Replacing residues in a minibinder against a Marispirochaeta glutaredoxin domain-containing protein

The target is a glutaredoxin domain-containing protein from Marispirochaeta.

Target sequence: MKADYTKPEGGLETPELTLYGLSFCDHCREAKELLESMGLSFRYLQVDRLPKKEIVRIKRKIEPAGGKSIVYPVLKTDNDFLYGFDQTIWQQKLRQAAEVR

Starting binder sequence: GPEGEYDMFIVNLNPKMPRAEARRLLRRMAEAAKRLGIKRVEVQRSPHFRLSDAELRADLLEIMREVGLDPSTFEIEFPEAALAR

Predicted starting complex, target first:
């Protein structure tokens, strides 16, 4: 696999969350900090630092339905994608997912 | 080719970002592009972003000149926002 994921500290088990960000993205940093502050295990991928053909492949994987533009950061959960950081929405969704598990 | 595979940046501008903040972000990107020899950027923005693509292009070209990038060697892409009207 050509994708290069950046892991948070610690030897975490199989990640259930993937955060997709960009090199120049303040909201991506804020999202990463939120996940860390909640103690969540996640993989972090800077999409624009991948090889060109991998950028295309990843964009197709994470793009929203209906051909809409990708709004970074993107958080992939087990069954869903969140597009664009919103602290309240992301906290609510992530707490809800943790309780159901 | 490892280095040839890393030939662009993607910049994301949200709808509430002030123009001054957007310009600062674009400048940080342009400075990095100059150092790394990167010659292509994809500018992603909300369909409700306050500046048109033409205005964003003009701002980026001005920034490139300020940082010493030759705009003629640089590709600026604005992917089409796929929104229902």
């Amino acid at each position: 696999m050509k994708a290069d994921y950046t892991k948070p500290e610690g030897g975490l088990e199989t990640p259930e969350l993937t955060l997709y960000g960009l090199s120049f993205c303040d909201h991506c940093r804020e999202a990463k900090e939120l996940l860390e502050s909640m103690g969540l295990s996640f993989r972090y991928l800077q999409v624009d630092r991948l090889p060109k053909k991998e950028i295309v492949r990843i964009k197709r994987k994470i793009e929203p339905a209906g051909g809409k533009s990708i709004v970074y950061p993107v958080l992939k959960t087990d069954n869903d994608f969140l597009y664009g950081f919103d602290q309240t929405i992301w906290q609510q969704k992530l707490r809800q997912a943790a309780e159901v598990r | 080719g490892p280095e040839g595979e890393y030939d662009m940046f993607i910049v994301n501008l949200n709808p509430k970002m002030p123009r001054a903040e957007a310009r600062r972000l674009l400048r940080r990107m342009a400075e990095a592009a100059k150092r790394l020899g990167i010659k292509r950027v994809e500018v992603q923005r909300s369909p409700h972003f306050r500046l048109s693509d033409a205005e964003l292009r003009a701002d980026l070209l001005e920034i490139m000149r300020e940082v010493g990038l030759d705009p003629s060697t640089f590709e600026i892409e604005f992917p089409e926002a796929a929104l229902a009207r």

All structures and binding outcomes here are computed predictions, not laboratory measurements.

Trial 1. The binder receives glutamine in place of Phe9, phenylalanine in place of Asn12 and tyrosine in place of Arg28. In its first strand, Phe9 lies against target Ser23, Phe24 and Arg49, and Asn12 against Tyr72. Arg28, in its first helix, touches target Phe24 and forms a salt bridge with Asp26. Predicted affinity falls sharply, and the starting design remains the parent. The variant cannot be placed reliably on the target. Losing both an aromatic contact and a charge pair could explain this, but the replacements cannot be judged separately.

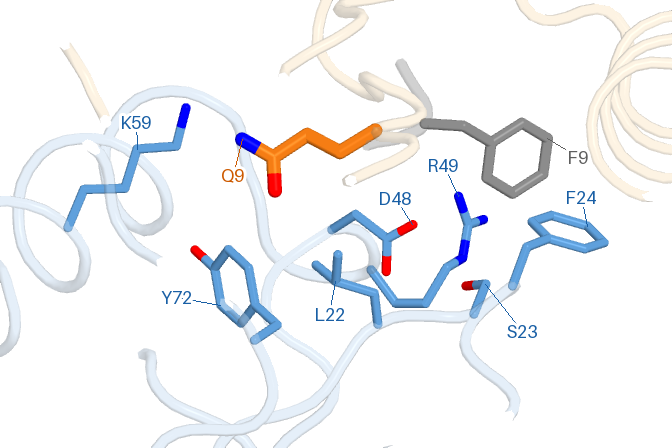
Glutamine in place of Phe9, overlaid on the parent's pose near target Ser23, Phe24 and Arg49, with the old side chain gray, the new one orange and target residues blue. Throughout, dashed lines are the polar contacts of just the one model drawn; a bond that most other predictions lack is treated as absent in the text.

Trial 2. Arginine goes in place of Ala81, a binder loop residue that only grazes target Ser69. The replacement is predicted to be tolerated, with no real gain, and is not kept. Arginine also just brushes Ser69, so its length and charge apparently find no use.

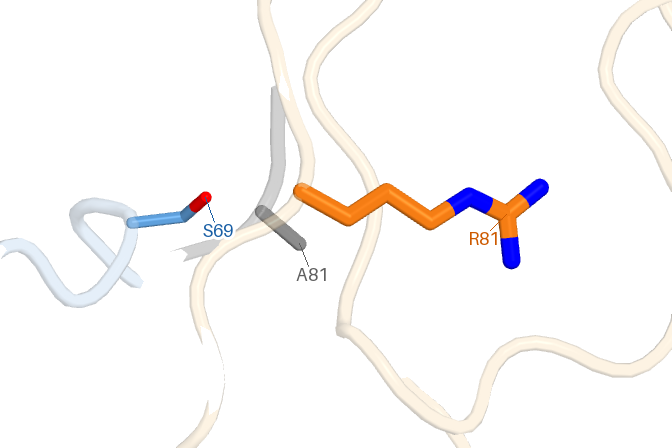
Arginine in place of Ala81, beside target Ser69.

Trial 3. The binder takes glutamate in place of Tyr6, valine in place of Phe9 and threonine in place of Ile38. Tyr6, in a loop, rests against target Arg49, Leu50 and Pro51. Phe9 meets Ser23, Phe24 and Arg49, while Ile38, in another loop, scarcely reaches Arg49. The variant ranks far worse and is dropped. No dependable binding arrangement emerges, plausibly because two broad aromatic rings leave the interface at once.

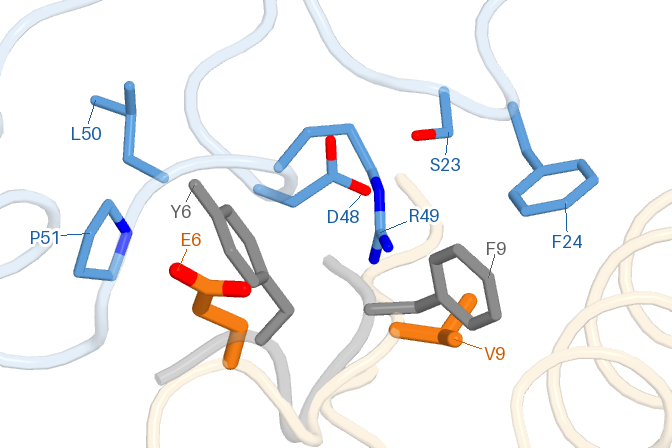
Glutamate in place of Tyr6 and valine in place of Phe9, overlaid on the parent's pose near target Phe24, Arg49 and Pro51.

Trial 4. This trial puts arginine in place of Glu42, which reaches from the binder's second strand to form a salt bridge with target Lys59. The replacement is predicted to be damaging, and the parent stands. The variant's position on the target becomes uncertain. The likely cause is that an attractive pair turns into two positive charges facing each other.

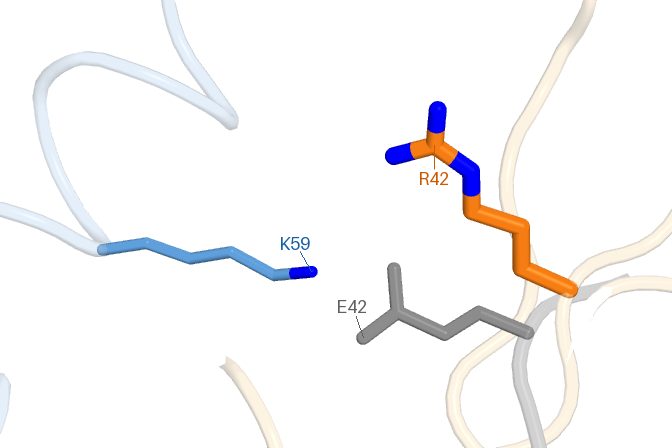
Arginine in place of Glu42, overlaid on the parent's pose beside target Lys59.

Trial 5. On the same binder strand, glutamate goes in place of Arg40, whose positive charge sits near that of target Lys52. Predicted affinity rises, and this variant becomes the parent. Glu40 forms a salt bridge with Lys52, and the binder shifts. Its Tyr6 leaves target Pro51, meets Asp48 and hydrogen bonds to Ser23, while Phe9 loses touch with Ser23. Turning repulsion into attraction probably drives the gain: Lys52 and Lys59 lie on one target helix, and each now has an acidic partner.

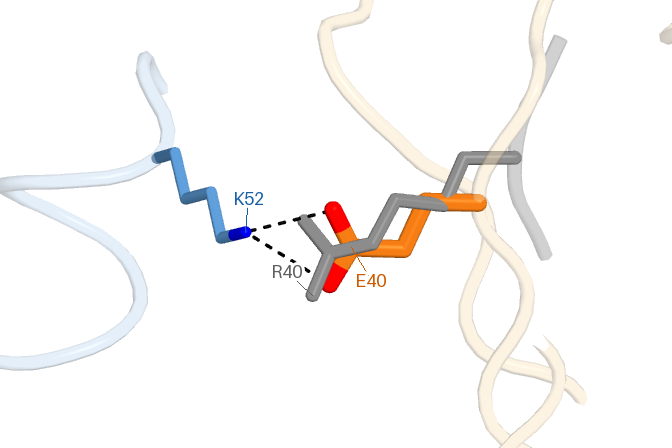
Glutamate in place of Arg40, beside target Lys52.

Trial 6. The binder's first helix receives isoleucine in place of Met29 and phenylalanine in place of Ala32. Both original residues lie against target Phe24. The pair ranks worse and is set aside. The new side chains still touch Phe24, while a backbone hydrogen bond between binder Ala81 and target Ser69 disappears. Branching or extra bulk may fit poorly around the ring, though the contacts do not settle the cause.

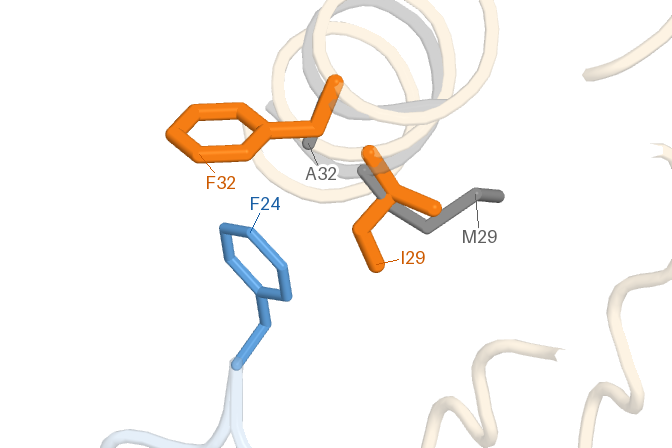
Isoleucine in place of Met29 and phenylalanine in place of Ala32, around target Phe24.

Trial 7. Arginine goes in place of Glu75, which sits in the binder's third strand without lasting target contact. Predicted affinity is essentially unchanged, so the parent stays. Arginine finds no partner either. The bond between binder Ala81 and target Ser69 vanishes here too, suggesting that it matters little.

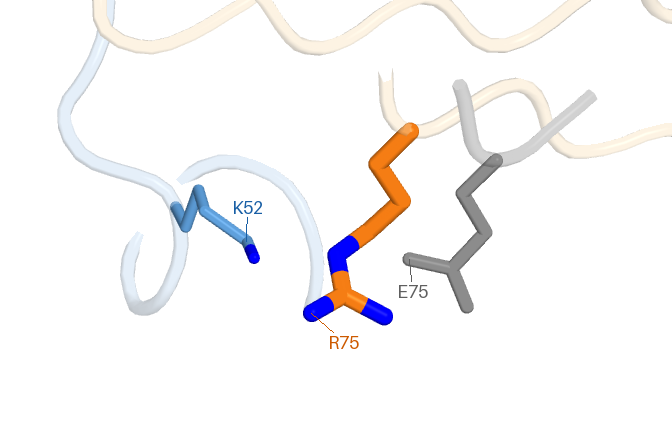
Arginine in place of Glu75, shown with target Lys52.

Trial 8. The binder gets phenylalanine in place of Ile10, tyrosine in place of Met17 and histidine in place of Ala82. Ile10, in the first strand, nestles against target Leu22 and Asp48, with a backbone hydrogen bond to the latter. Of the two loop residues, Met17 has no steady partner and Ala82 skims target Lys68 and Ser69. The combination is predicted to be damaging and is discarded. Phe10 additionally reaches target Ile55 and Lys59 but loses the backbone bond, and binder Met8 parts from Ile55. Tyr17 meets target Asp26 and His27 and hydrogen bonds to Glu30, while His82 holds no contact. The new contacts may come at the expense of the strand's original fit.

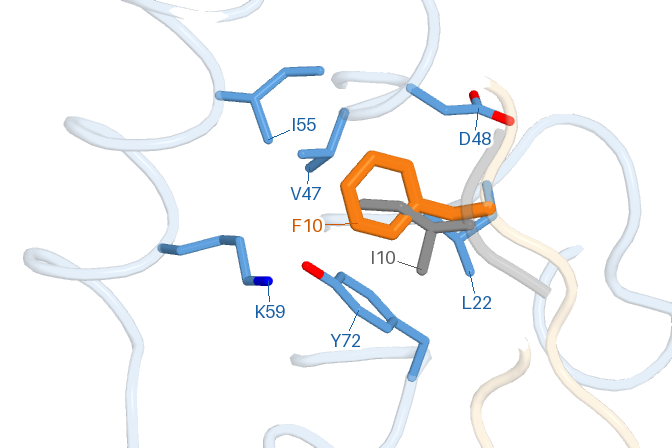
Phenylalanine in place of Ile10, among target Leu22, Asp48, Ile55 and Lys59.

Trial 9. Leucine goes in place of Asn12 and glutamate in place of Arg85. Asn12 touches target Tyr72 and hydrogen bonds to its backbone, whereas Arg85, at the binder's tail, has no stable contact. Predicted affinity falls, and neither replacement is kept. Leu12 still touches Tyr72 and gains a backbone-to-backbone bond with target Phe24, and Glu85 meets Lys68. However, leucine's side chain cannot hydrogen bond, and the bond to Tyr72 is lost, which may contribute. Binder Tyr6 also loses packing with target Ser23, and Ala81 its bond to Ser69.

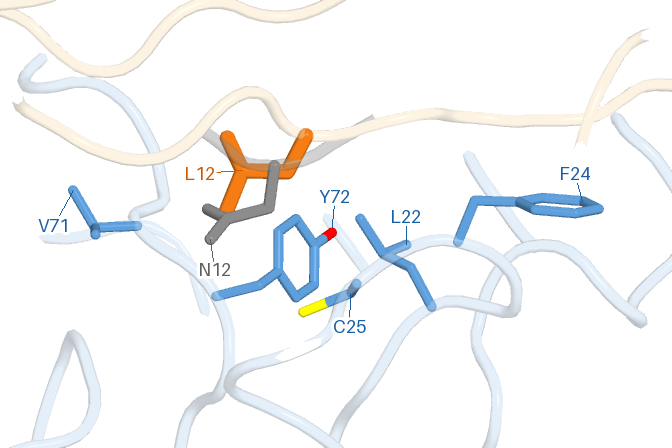
Leucine in place of Asn12, near target Phe24, Val71 and Tyr72.

Trial 10. Phenylalanine in place of Ile10, the binder residue against target Leu22 and Asp48, is now tried alone. It ranks worse than the parent, which is retained. The ring keeps those contacts and the backbone bond to Asp48, and extends to Ile55 and Lys59. Touching more residues evidently does not ensure a better fit, and isoleucine's compact, strand-favoring shape probably suits this spot better.

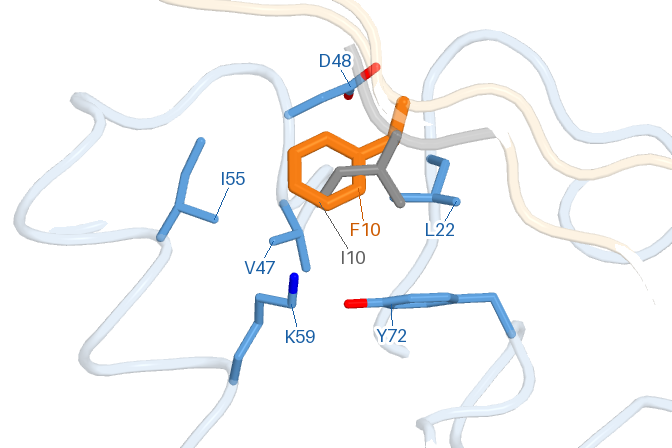
Phenylalanine in place of Ile10, with target Leu22, Asp48, Ile55 and Lys59 around it.

Trial 11. The binder receives isoleucine in place of Phe9, asparagine in place of Leu25 and proline in place of Ala32. All three original residues contact target Phe24, the first from a strand and the others from a helix. The set is predicted to be severely damaging and goes no further. No trustworthy docked structure results. Asparagine brings polarity to a greasy cluster and proline tends to disrupt helices, so the cradle around Phe24 may come apart.

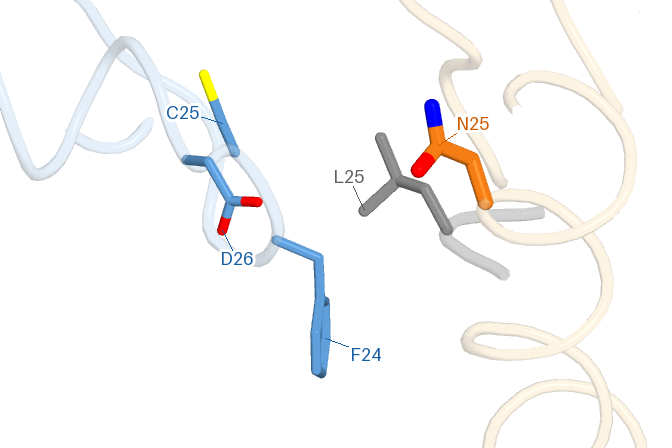
Asparagine in place of Leu25, near target Phe24, Cys25 and Asp26.

Trial 12. Leucine goes in place of Pro2 and tryptophan in place of Asn12. Pro2, in the binder's opening loop, has no steady partner, while Asn12 touches target Tyr72 and bonds to its backbone. Predicted affinity rises sharply, and both replacements enter the parent. Trp12 lies against target Cys25, Val71 and Tyr72, keeps a hydrogen bond to the Tyr72 backbone and adds a backbone-to-backbone bond with Phe24. Binder Pro15 meets target His27, and the Ala81 bond to Ser69 goes. Leu2 remains unengaged, so tryptophan is the likelier contributor, though it is not tested alone. It offers a broad nonpolar surface together with a hydrogen bond donor, which the phenylalanine and leucine side chains tried here lack.

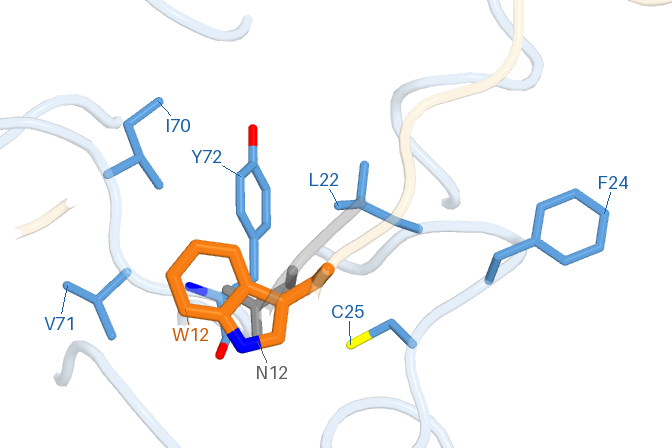
Tryptophan in place of Asn12, among target Phe24, Cys25, Val71 and Tyr72.

Trial 13. The binder's opening loop takes tyrosine in place of Glu5 and phenylalanine in place of Tyr6. Glu5 makes only glancing contact with target Arg49. Tyr6 rests on Asp48 and Arg49 and hydrogen bonds to Ser23 and Arg49. The variant ranks about level with the parent and is not adopted. Tyr5 meets target Pro51, and Phe6 keeps the packing without the hydrogen bonds. Either those bonds add little or the new contact offsets their loss.

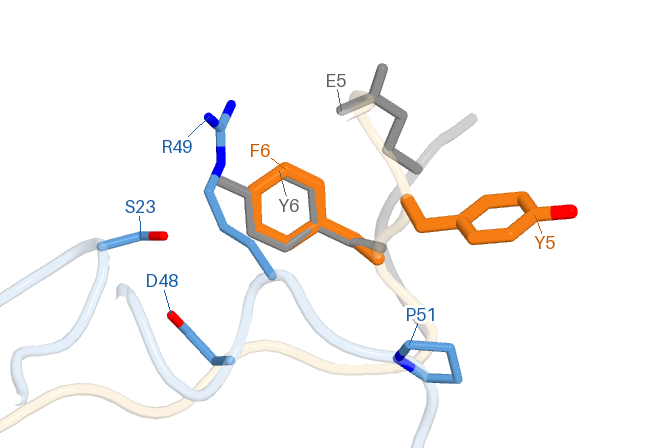
Tyrosine in place of Glu5 and phenylalanine in place of Tyr6, near target Ser23, Asp48, Arg49 and Pro51.

Trial 14. This trial puts leucine in place of Ile10 and alanine in place of Met29. Binder Ile10 sits against target Leu22 and Asp48, and Met29 against Phe24. Predicted affinity falls steeply, leaving the parent as it is. Leu10 keeps isoleucine's contacts and adds target Ile55, Ala29 still touches Phe24, and binder Pro15 leaves target His27. The partners change little, but alanine may leave a gap beside Phe24, and leucine lacks the branch near the backbone that suits isoleucine to a strand.

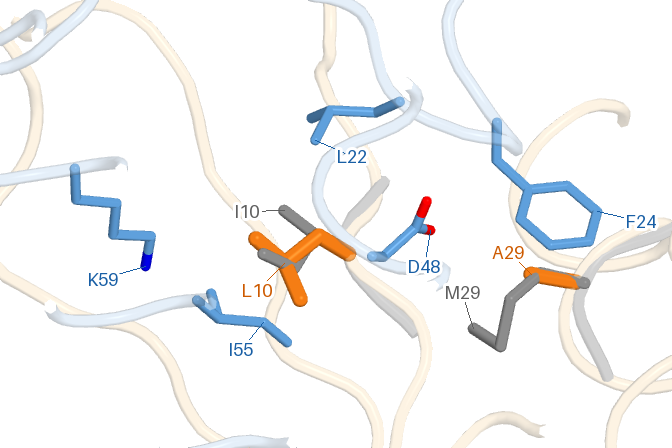
Leucine in place of Ile10 and alanine in place of Met29, near target Leu22, Phe24 and Asp48.

Trial 15. Phenylalanine goes in place of Ala32, which touches target Phe24, and tyrosine in place of Glu42, the partner of target Lys59. The pair is predicted to be strongly damaging and is not carried forward. Phe32 stays against Phe24 and binder Leu83 reaches target Ser69, but Tyr42 holds no contact, and binder Arg28 loses its pairing with target Asp26. The disappearance of two salt bridges probably explains much of the decline.

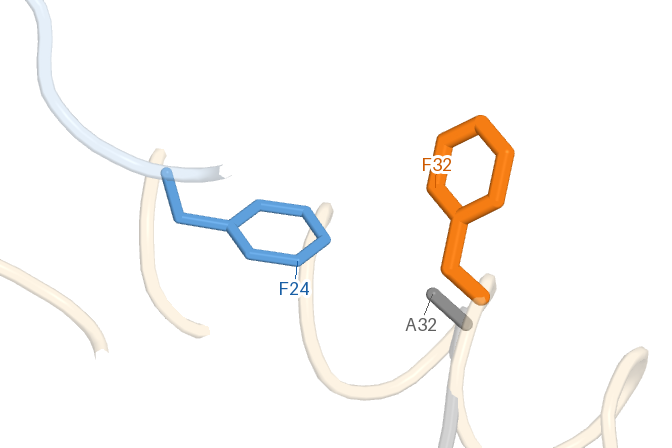
Phenylalanine in place of Ala32, beside target Phe24.

Trial 16. Three binder loop positions change, with glutamate in place of Asp7, alanine in place of Pro47 and proline in place of Ala81. Asp7 touches target Lys52 and hydrogen bonds to its backbone, Pro47 rests on Val71, and Ala81 brushes Ser69. Together they are predicted to be advantageous, and all three join the parent. Glu7 keeps both interactions with Lys52 and also reaches Pro51. Ala47 lets go of Val71, and binder Pro15 leaves target His27. Pro81 still only skims Ser69, but neighboring Glu80 gains a backbone hydrogen bond to it. Glutamate's longer reach or a stiffer tail might help, although no single replacement can be credited.

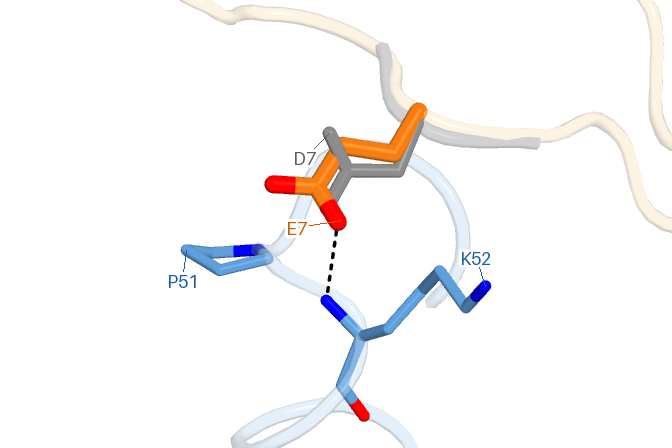
Glutamate in place of Asp7, beside target Pro51 and Lys52.

Trial 17. Methionine goes in place of Leu25, a binder helix residue against target Phe24, and aspartate in place of Ser46, a loop residue with no regular partner. The variant ranks worse, so the parent is kept. Met25 touches Phe24 and extends to Cys25 and Asp26, Asp46 grazes Val71, and binder Glu40 adds packing with target Lys52. These added contacts do not explain the decline.

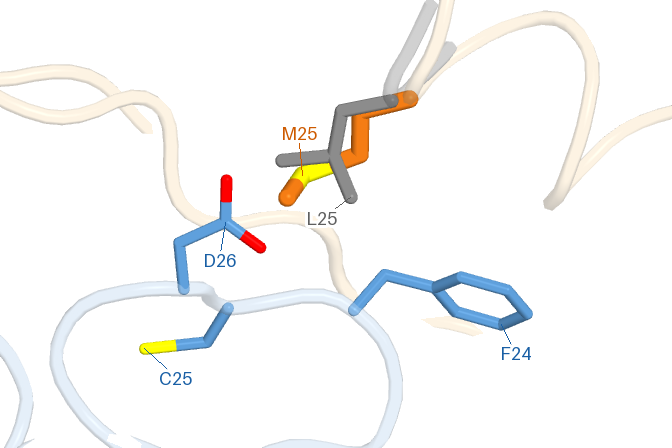
Methionine in place of Leu25, near target Phe24, Cys25 and Asp26.

Trial 18. Aspartate goes in place of Glu3, which lies in the binder's opening loop with no persistent target contact. The replacement is predicted to be tolerated but no improvement, and is not kept. Asp3 forms a salt bridge with target Arg49, yet a charge pair near a flexible chain end may be worth little.

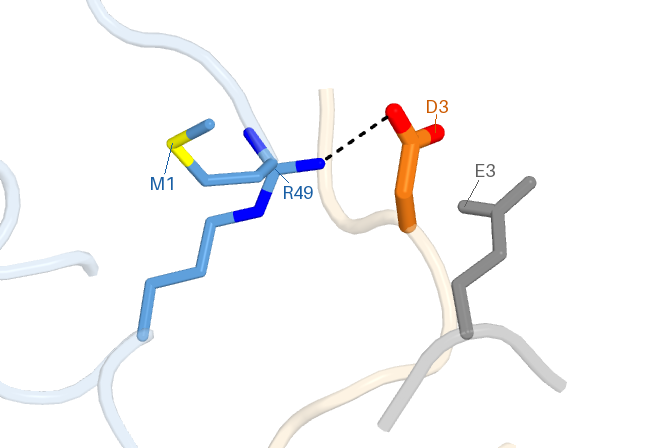
Aspartate in place of Glu3, with the parent overlaid on the new pose near target Met1 and Arg49.

The best design is the one from trial 16, which ranks far better than the start and has a confidently predicted interface. It carries Leu2, Glu7, Trp12, Glu40, Ala47 and Pro81.

Final binder sequence: GLEGEYEMFIVWLNPKMPRAEARRLLRRMAEAAKRLGIKEVEVQRSAHFRLSDAELRADLLEIMREVGLDPSTFEIEFPEPALAR

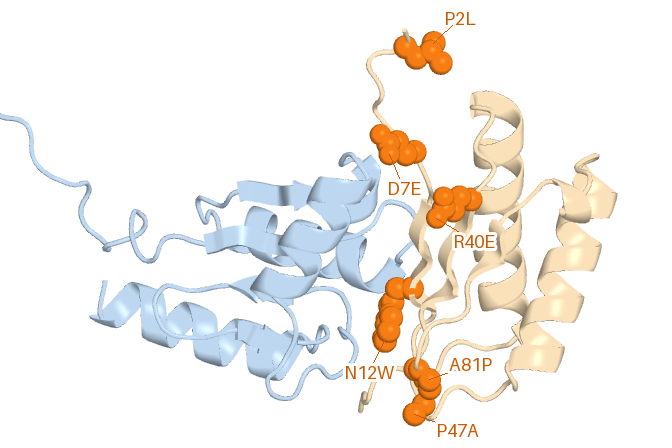
The whole final complex, with the target pale blue, the binder pale orange and the side chains that differ from the start as orange spheres.

The predictions favor a binder that surrounds target Phe24 with nonpolar side chains, here Phe9, Val11, Leu25, Met29 and Ala32, while Arg28 borders the ring and pairs with target Asp26. Every variant that alters this cluster ranks worse, although each carries several replacements. Along the first strand, they favor isoleucine at binder position 10, against target Leu22 and Asp48, and tryptophan at 12, where it can both cover Cys25, Val71 and Tyr72 and donate a hydrogen bond. In the opening loop, the favored design has an aromatic ring at 6 against target Asp48 and Arg49, and glutamate at 7 against Pro51 and Lys52.

They also favor acidic residues at binder positions 40 and 42, facing target Lys52 and Lys59. They disfavor positive charge at either, phenylalanine at 10, and combinations that shrink, enlarge or add polarity to the cluster around Phe24. Charged replacements at the fringe, at binder positions 3, 75 and 81, bring no predicted gain.